# Side-chain replacements in a minibinder against an Hsp90 activator homologue

The target is Activator of Hsp90 ATPase homologue 1/2-like C-terminal domain-containing protein.

Target sequence: MATEITIGATVNAPVEVVWEYWTGPEHITQWNSASPDWHTTKAENDLRAGGKFLSRMEAKDGSFGFDFGGVYDEVIPNKLISYTLGDGRKAKITFTDEDEETQITTVFDAENQNSIEMQKSGWQAILDNFKKYTEAN

Starting binder sequence: SLSPEEQAEENAEKRELKKVIMGLAEALLEEMDPDDPDYEDIRRARRFMKEHQENDEVSMFFLMAFKMAAQLLLAEVRAANQ

This is the structural model for those sequences.
């Protein structure tokens, strides 16, 4: 059993807005960037149990890119997404409706080579970008 | 925000991760078919990691995501070469 890491954010938007922005490819390409030196140039999202998602991640200088993706295990609209990455690690995202706000909690499997704190920091930075994007639009 | 010591530890871990990625890229370039459509992306990734060794602003998530992709590809290449 893998060690699990928990991250979270409170997003000042209704859950239906949060869901649209989380799952829409045109939104994913905007928030799925954690630094000024890389970006996501394409997102594909077959949002159903057994469906695949794929993000093309590229250095902004165009020097190289690669695909990041996985397979959805469970999708419950406005409430829950879970998936499995190519290496078998799992993630679960829970959306809790708090009227004009949404509580997002992500629990994911740690990998063995990087510290827990670095993994948490990396995933939290993406979630924080999502919060910022959603609250600005 | 991180203390100076914590920031130095994070930066050191990022630099080590870039070295791990360079090692994966070197192995891939030695073991994969040079005509593989991914070959040029791996050559470019190695160059990127070399050029950005001292750039502590490179995203940790980006580095971890690429490491996973490179490890999976290397496993596939080695399985195919058996």

Every structure and binding effect described here is a computer prediction, not a measurement.

## R44E/F62Y

The R44E/F62Y mutant ranks about level with the starting design, which remains the running best. In binder helix 2, Glu44 lies against target Ser63 and Phe64 as arginine did, despite the reversed charge. In helix 3, Tyr62 keeps the phenylalanine's contact with target Trp38 but trades Phe64 and Phe66 for Met57.

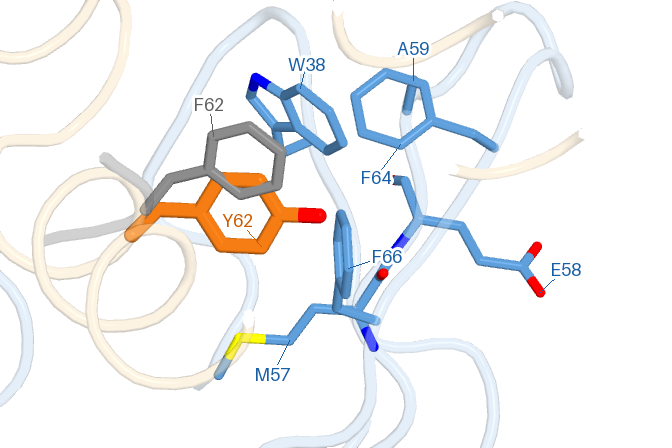
F62Y near target Trp38, Met57, Phe64 and Phe66, with the old side chain gray, the new one orange and target residues blue. These views use one predicted model apiece and draw its polar contacts as dashes; only those that persist from model to model count as bonds in the text.

## F61I/F66P

F61I/F66P ranks far worse than the running best and has no reliable bound structure. Binder Phe61 had nestled among target Trp38, Met57, Phe68, Gly122, Trp123 and Ile126, while binder Phe66 met target Phe64 and Phe66. Isoleucine may underfill that hydrophobic pocket, and proline may distort helix 3; either could explain the loss.

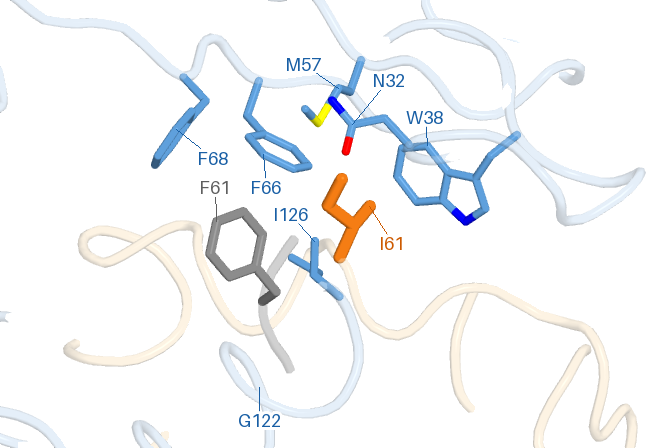
F61I among target Trp38, Met57, Phe68 and Ile126.

## K14F

By the score, K14F is far inferior. Lys14, in binder helix 1, only grazes target Met118, and the mutant cannot be placed on the target with confidence. So slight a contact does not explain so large a drop.

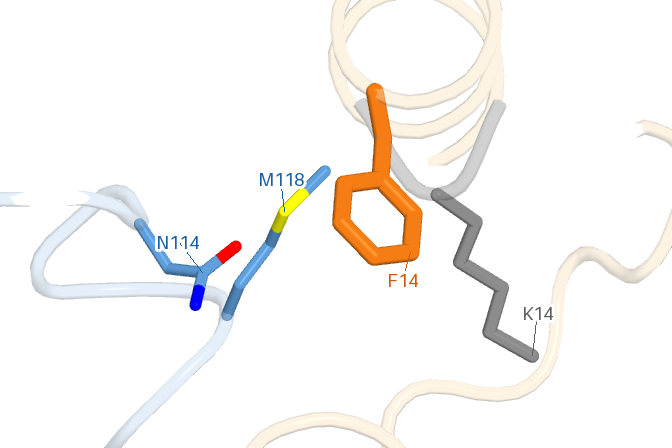
K14F beside target Asn114 and Met118.

## S59I/M68K

With S59I/M68K, the design ranks far worse and its binding mode becomes uncertain. Binder loop residue Ser59 had only brushed target Ala34, Ser35 and Asp37, whereas Met68 in helix 3 rested on target Phe68, Leu85 and Asp87. A charge on that partly hydrophobic patch may be costly, though the branched isoleucine could also disturb the loop.

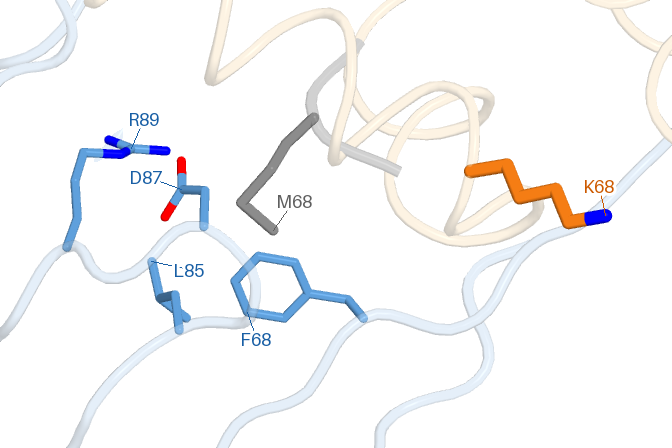
M68K, overlaid on the earlier design's pose, near target Phe68, Leu85, Asp87 and Arg89.

## H52E/F66R

The H52E/F66R mutant is far inferior by the score and yields no dependable complex. In binder helix 2, His52 had been just within reach of target Asp61, which could repel a glutamate. Arg66 puts a charge where the binder's ring met target Phe64 and Phe66. The two effects cannot be separated here.

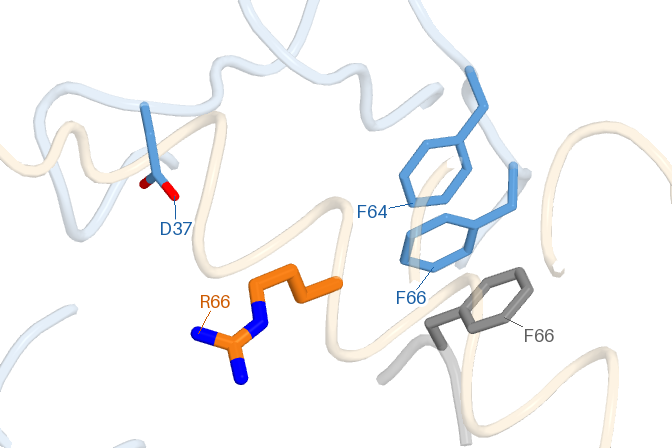
F66R, laid onto the earlier design's pose, with target Asp37, Phe64 and Phe66.

## A45E

A45E ranks far worse, with no trustworthy placement on the target. Ala45 in binder helix 2 holds its methyl group against target Phe64, a spot that probably lacks both the room and the polarity for glutamate.

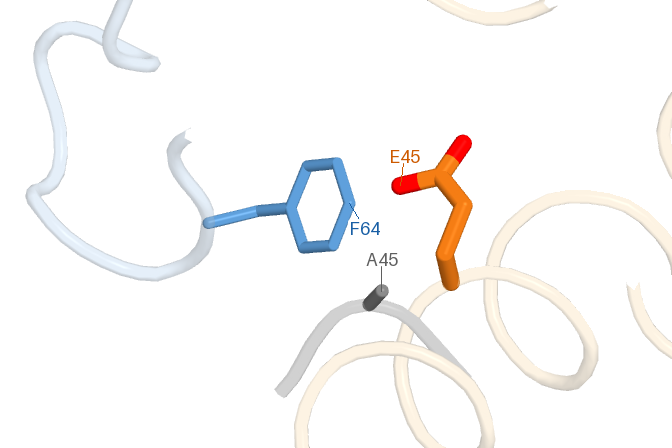
A45E next to target Phe64.

## V58D

The loop replacement V58D ranks far worse and leaves the complex poorly defined. Binder Val58 makes only glancing contact with target Asp37, but an aspartate there could bring two negative charges together.

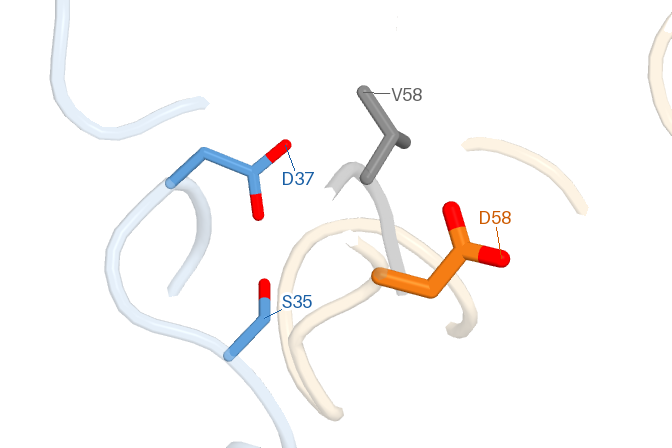
V58D, superimposed on the earlier design's pose, near target Ser35 and Asp37.

## D41W

D41W is about equal by the score, so the starting design stays the running best. Asp41 in binder helix 2 forms a salt bridge with target Arg56; tryptophan gives this up and leans on target Phe64 and Phe66. The new hydrophobic contact may roughly repay the lost charge pair.

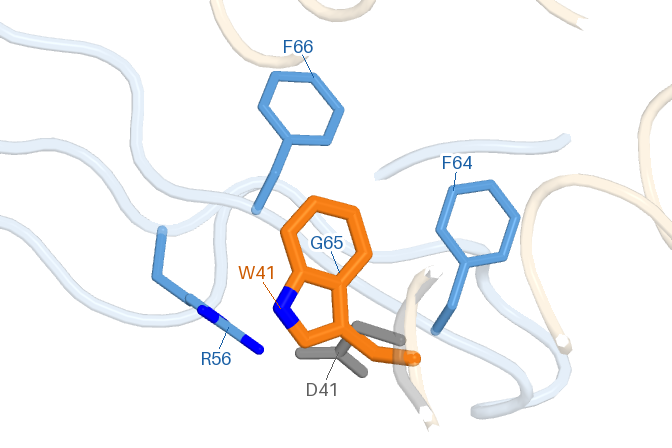
D41W with target Arg56, Phe64, Gly65 and Phe66.

## R44K/L72M

R44K/L72M leaves the ranking essentially unchanged and is not kept. Binder Lys44 preserves arginine's charge and its contacts with target Ser63 and Phe64. In helix 3, Met72 retains leucine's contact with target Gly86 but not Asp87. Both replacements are conservative, which fits the outcome.

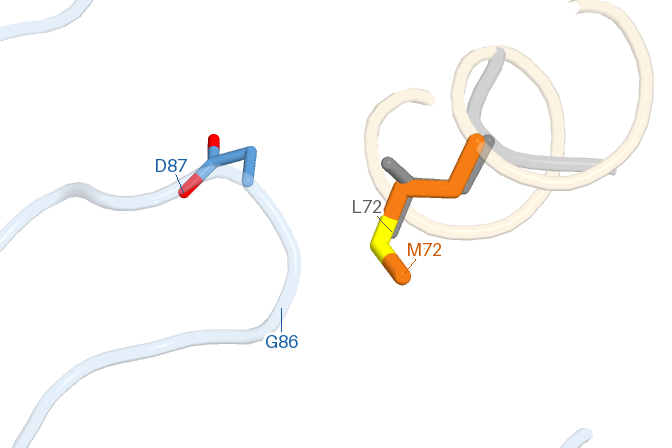
L72M beside target Gly86 and Asp87.

## E10L/K67Q

The E10L/K67Q mutant ranks better and becomes the running best. In binder helix 1, Leu10 settles against target Met118, which glutamate hardly reached. In helix 3, Gln67 keeps a hydrogen bond to target Asn114 but loses lysine's salt bridge to Glu111 and hydrogen bond to Gln113. Binder Phe62 also gains contact with target Met57. Hydrophobic cover for the target's Met118 plausibly outweighs the polar losses, but neither replacement is tested alone.

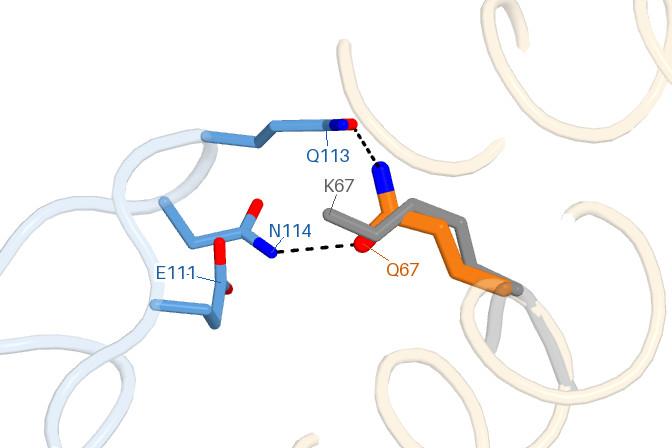
K67Q near target Glu111, Gln113 and Asn114.

## F48W

F48W is superior by the score and is carried forward. In the preceding design, Phe48 of binder helix 2 touches target Trp38, Ala59 and Phe64. Tryptophan keeps only Phe64 in this model, and binder Arg44 loses its own contact with that ring. The contacts therefore do not account for the gain.

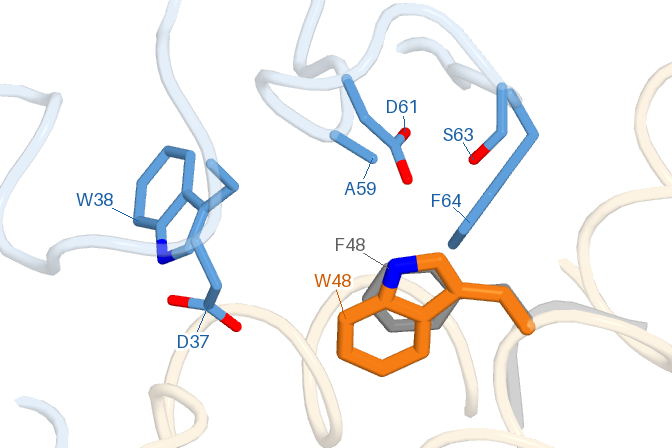
F48W among target Asp37, Trp38, Ala59 and Phe64.

## M49I

M49I ranks worse and is set aside. Met49 in binder helix 2 skims target Phe64, while isoleucine makes no consistent contact. Farther away, binder Leu10 loses target Glu117 and Met118, and binder Glu13 loses its hydrogen bond to target Ser115. The branched side chain may alter how the binder's helices fit together.

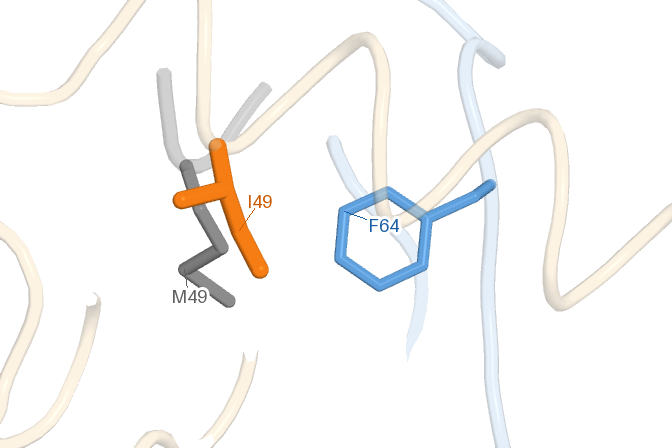
M49I near target Phe64.

## E13D/F66R

By the score, E13D/F66R is far inferior, and no credible bound arrangement emerges. Glu13 in binder helix 1 had hydrogen-bonded to target Ser115 and touched Met118, which the shorter aspartate may fail to reach. Both mutants carrying F66R fall sharply, casting suspicion on the loss of that binder ring without isolating it.

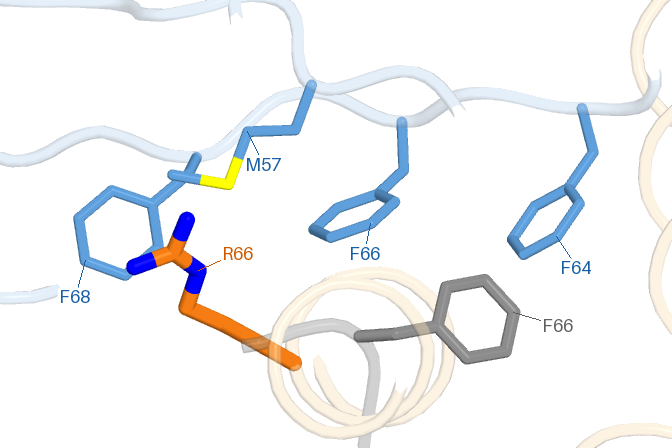
F66R, placed on the earlier design's pose, with target Met57, Phe64, Phe66 and Phe68.

## A45I

The A45I mutant ranks far worse. Isoleucine still meets target Phe64, but the binder shifts. Its Arg44 regains that ring, while its Leu10 loses target Glu117 and Met118 and its Glu13 loses the hydrogen bond to target Ser115. Taken with A45E, this suggests that position 45 has little room for a larger side chain, charged or hydrophobic.

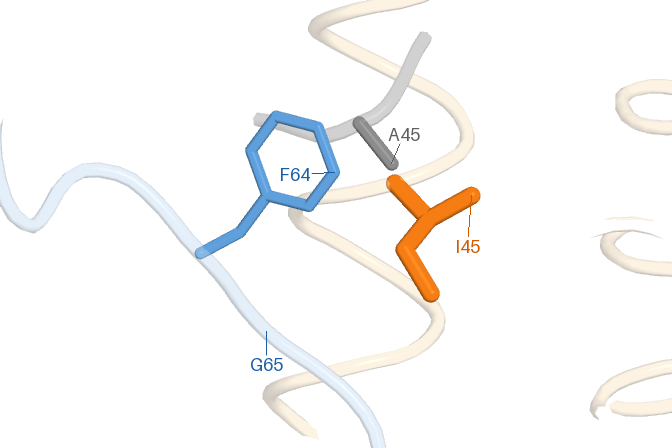
A45I beside target Phe64 and Gly65.

## S59W

S59W is inferior by the score and is not kept. In the running best, the backbone of binder Ser59 hydrogen-bonds to target Asp37. Tryptophan rests on target Ser35 instead, while binder Leu10 and Phe62 lose target Glu117 and Phe66, respectively. The bulky ring may keep the loop from seating closely.

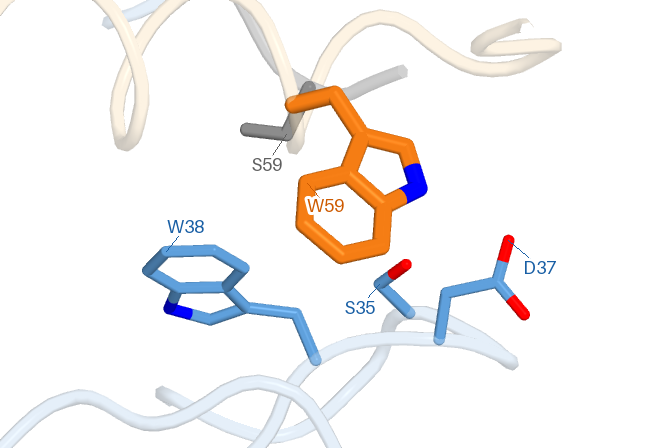
S59W with target Ser35, Asp37 and Trp38.

## R44G

With R44G the design ranks better, giving a new running best. Binder Arg44 lay against target Ser63, whereas glycine only brushes Ser63 and Phe64. However, binder Asp41 gains a hydrogen bond to the backbone of target Gly65, and binder Met60 reaches target Gly122. Removing the side chain may let helix 2 settle closer, an opening that glutamate and lysine would not have offered.

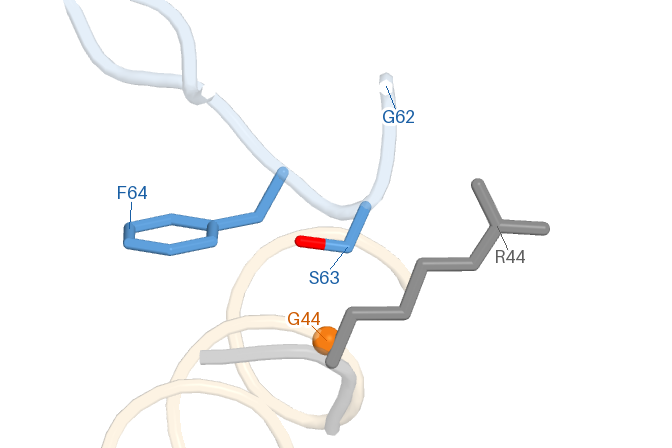
R44G near target Gly62, Ser63 and Phe64.

## W48L

W48L ranks far worse, so tryptophan stays. In the running best, binder Trp48 now spans target Asp37, Trp38 and Phe64; leucine reaches only Phe64. Since tryptophan also outranks phenylalanine, this site appears to favor a broad aromatic surface.

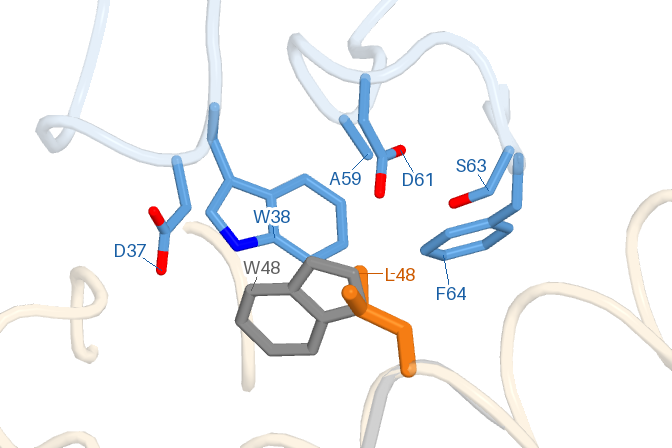
W48L among target Asp37, Trp38, Ala59 and Phe64.

## E57Y/M60A

E57Y/M60A is superior by the score, and both replacements are kept. In the binder loop, Glu57 grazed target Ser35 and Pro36, and tyrosine grazes only Ser35. In helix 3, Ala60 retains methionine's contact with target Met118 but gives up Gly122. New hydrogen bonds join binder Glu13 to the backbone of target Ser115, and the backbone of binder Ser59 to target Ser35, although binder Phe62 loses target Met57. The smaller alanine may allow a snugger fit, but the credit belongs to the pair.

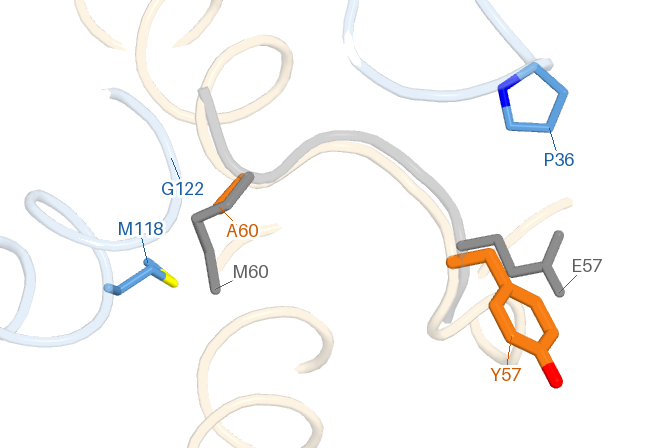
M60A and E57Y with target Pro36, Met118 and Gly122.

## E10L/R44G/F48W/E57Y/M60A/K67Q

The overall best design carries these six replacements. It ranks far better than the start, and its interface is predicted with confidence.

Final binder sequence: SLSPEEQAELNAEKRELKKVIMGLAEALLEEMDPDDPDYEDIRGARRWMKEHQENDYVSAFFLMAFQMAAQLLLAEVRAANQ

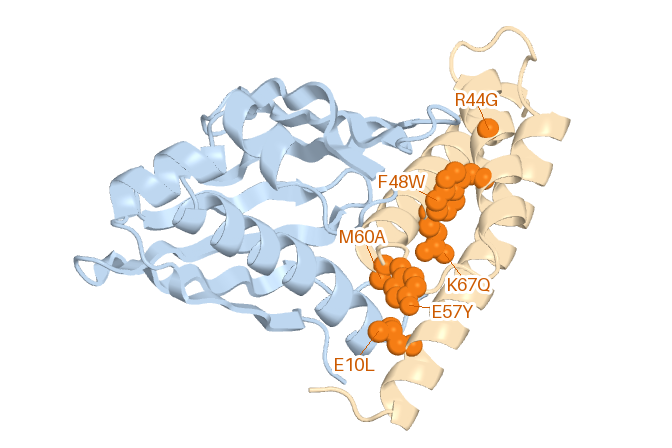
The whole final complex, with the target pale blue, the binder pale orange and side chains that differ from the start as orange spheres.

## What this target wants from a binder

The predictions favor a hydrophobic core on binder helix 3. Phe61 fills the pocket formed by target Met57, Phe68, Gly122, Trp123 and Ile126. Binder Phe62 and Phe66 together cover target Trp38, Phe64 and Phe66, and binder Met68 lies on target Phe68 and Leu85.

On helix 2, the models prefer a large aromatic residue at position 48 and very small ones at 44 and 45, all near target Phe64. Binder Asp41 pairs with target Arg56, though tryptophan did about as well in the starting design.

Around this core, the favored design surrounds target Met118 with nonpolar binder residues: Leu10, Leu17, Ala60 and Met64. Binder Glu13, Gln67 and Gln71 hydrogen-bond to target Ser115, Asn114 and Gln113, respectively.

The predictions argue against bulk at binder positions 45 and 59, leucine at 48, isoleucine at 49, aspartate at 58 and phenylalanine at 14. On the evidence of paired replacements only, they also disfavor putting charge, proline or a smaller side chain into the hydrophobic core of helix 3.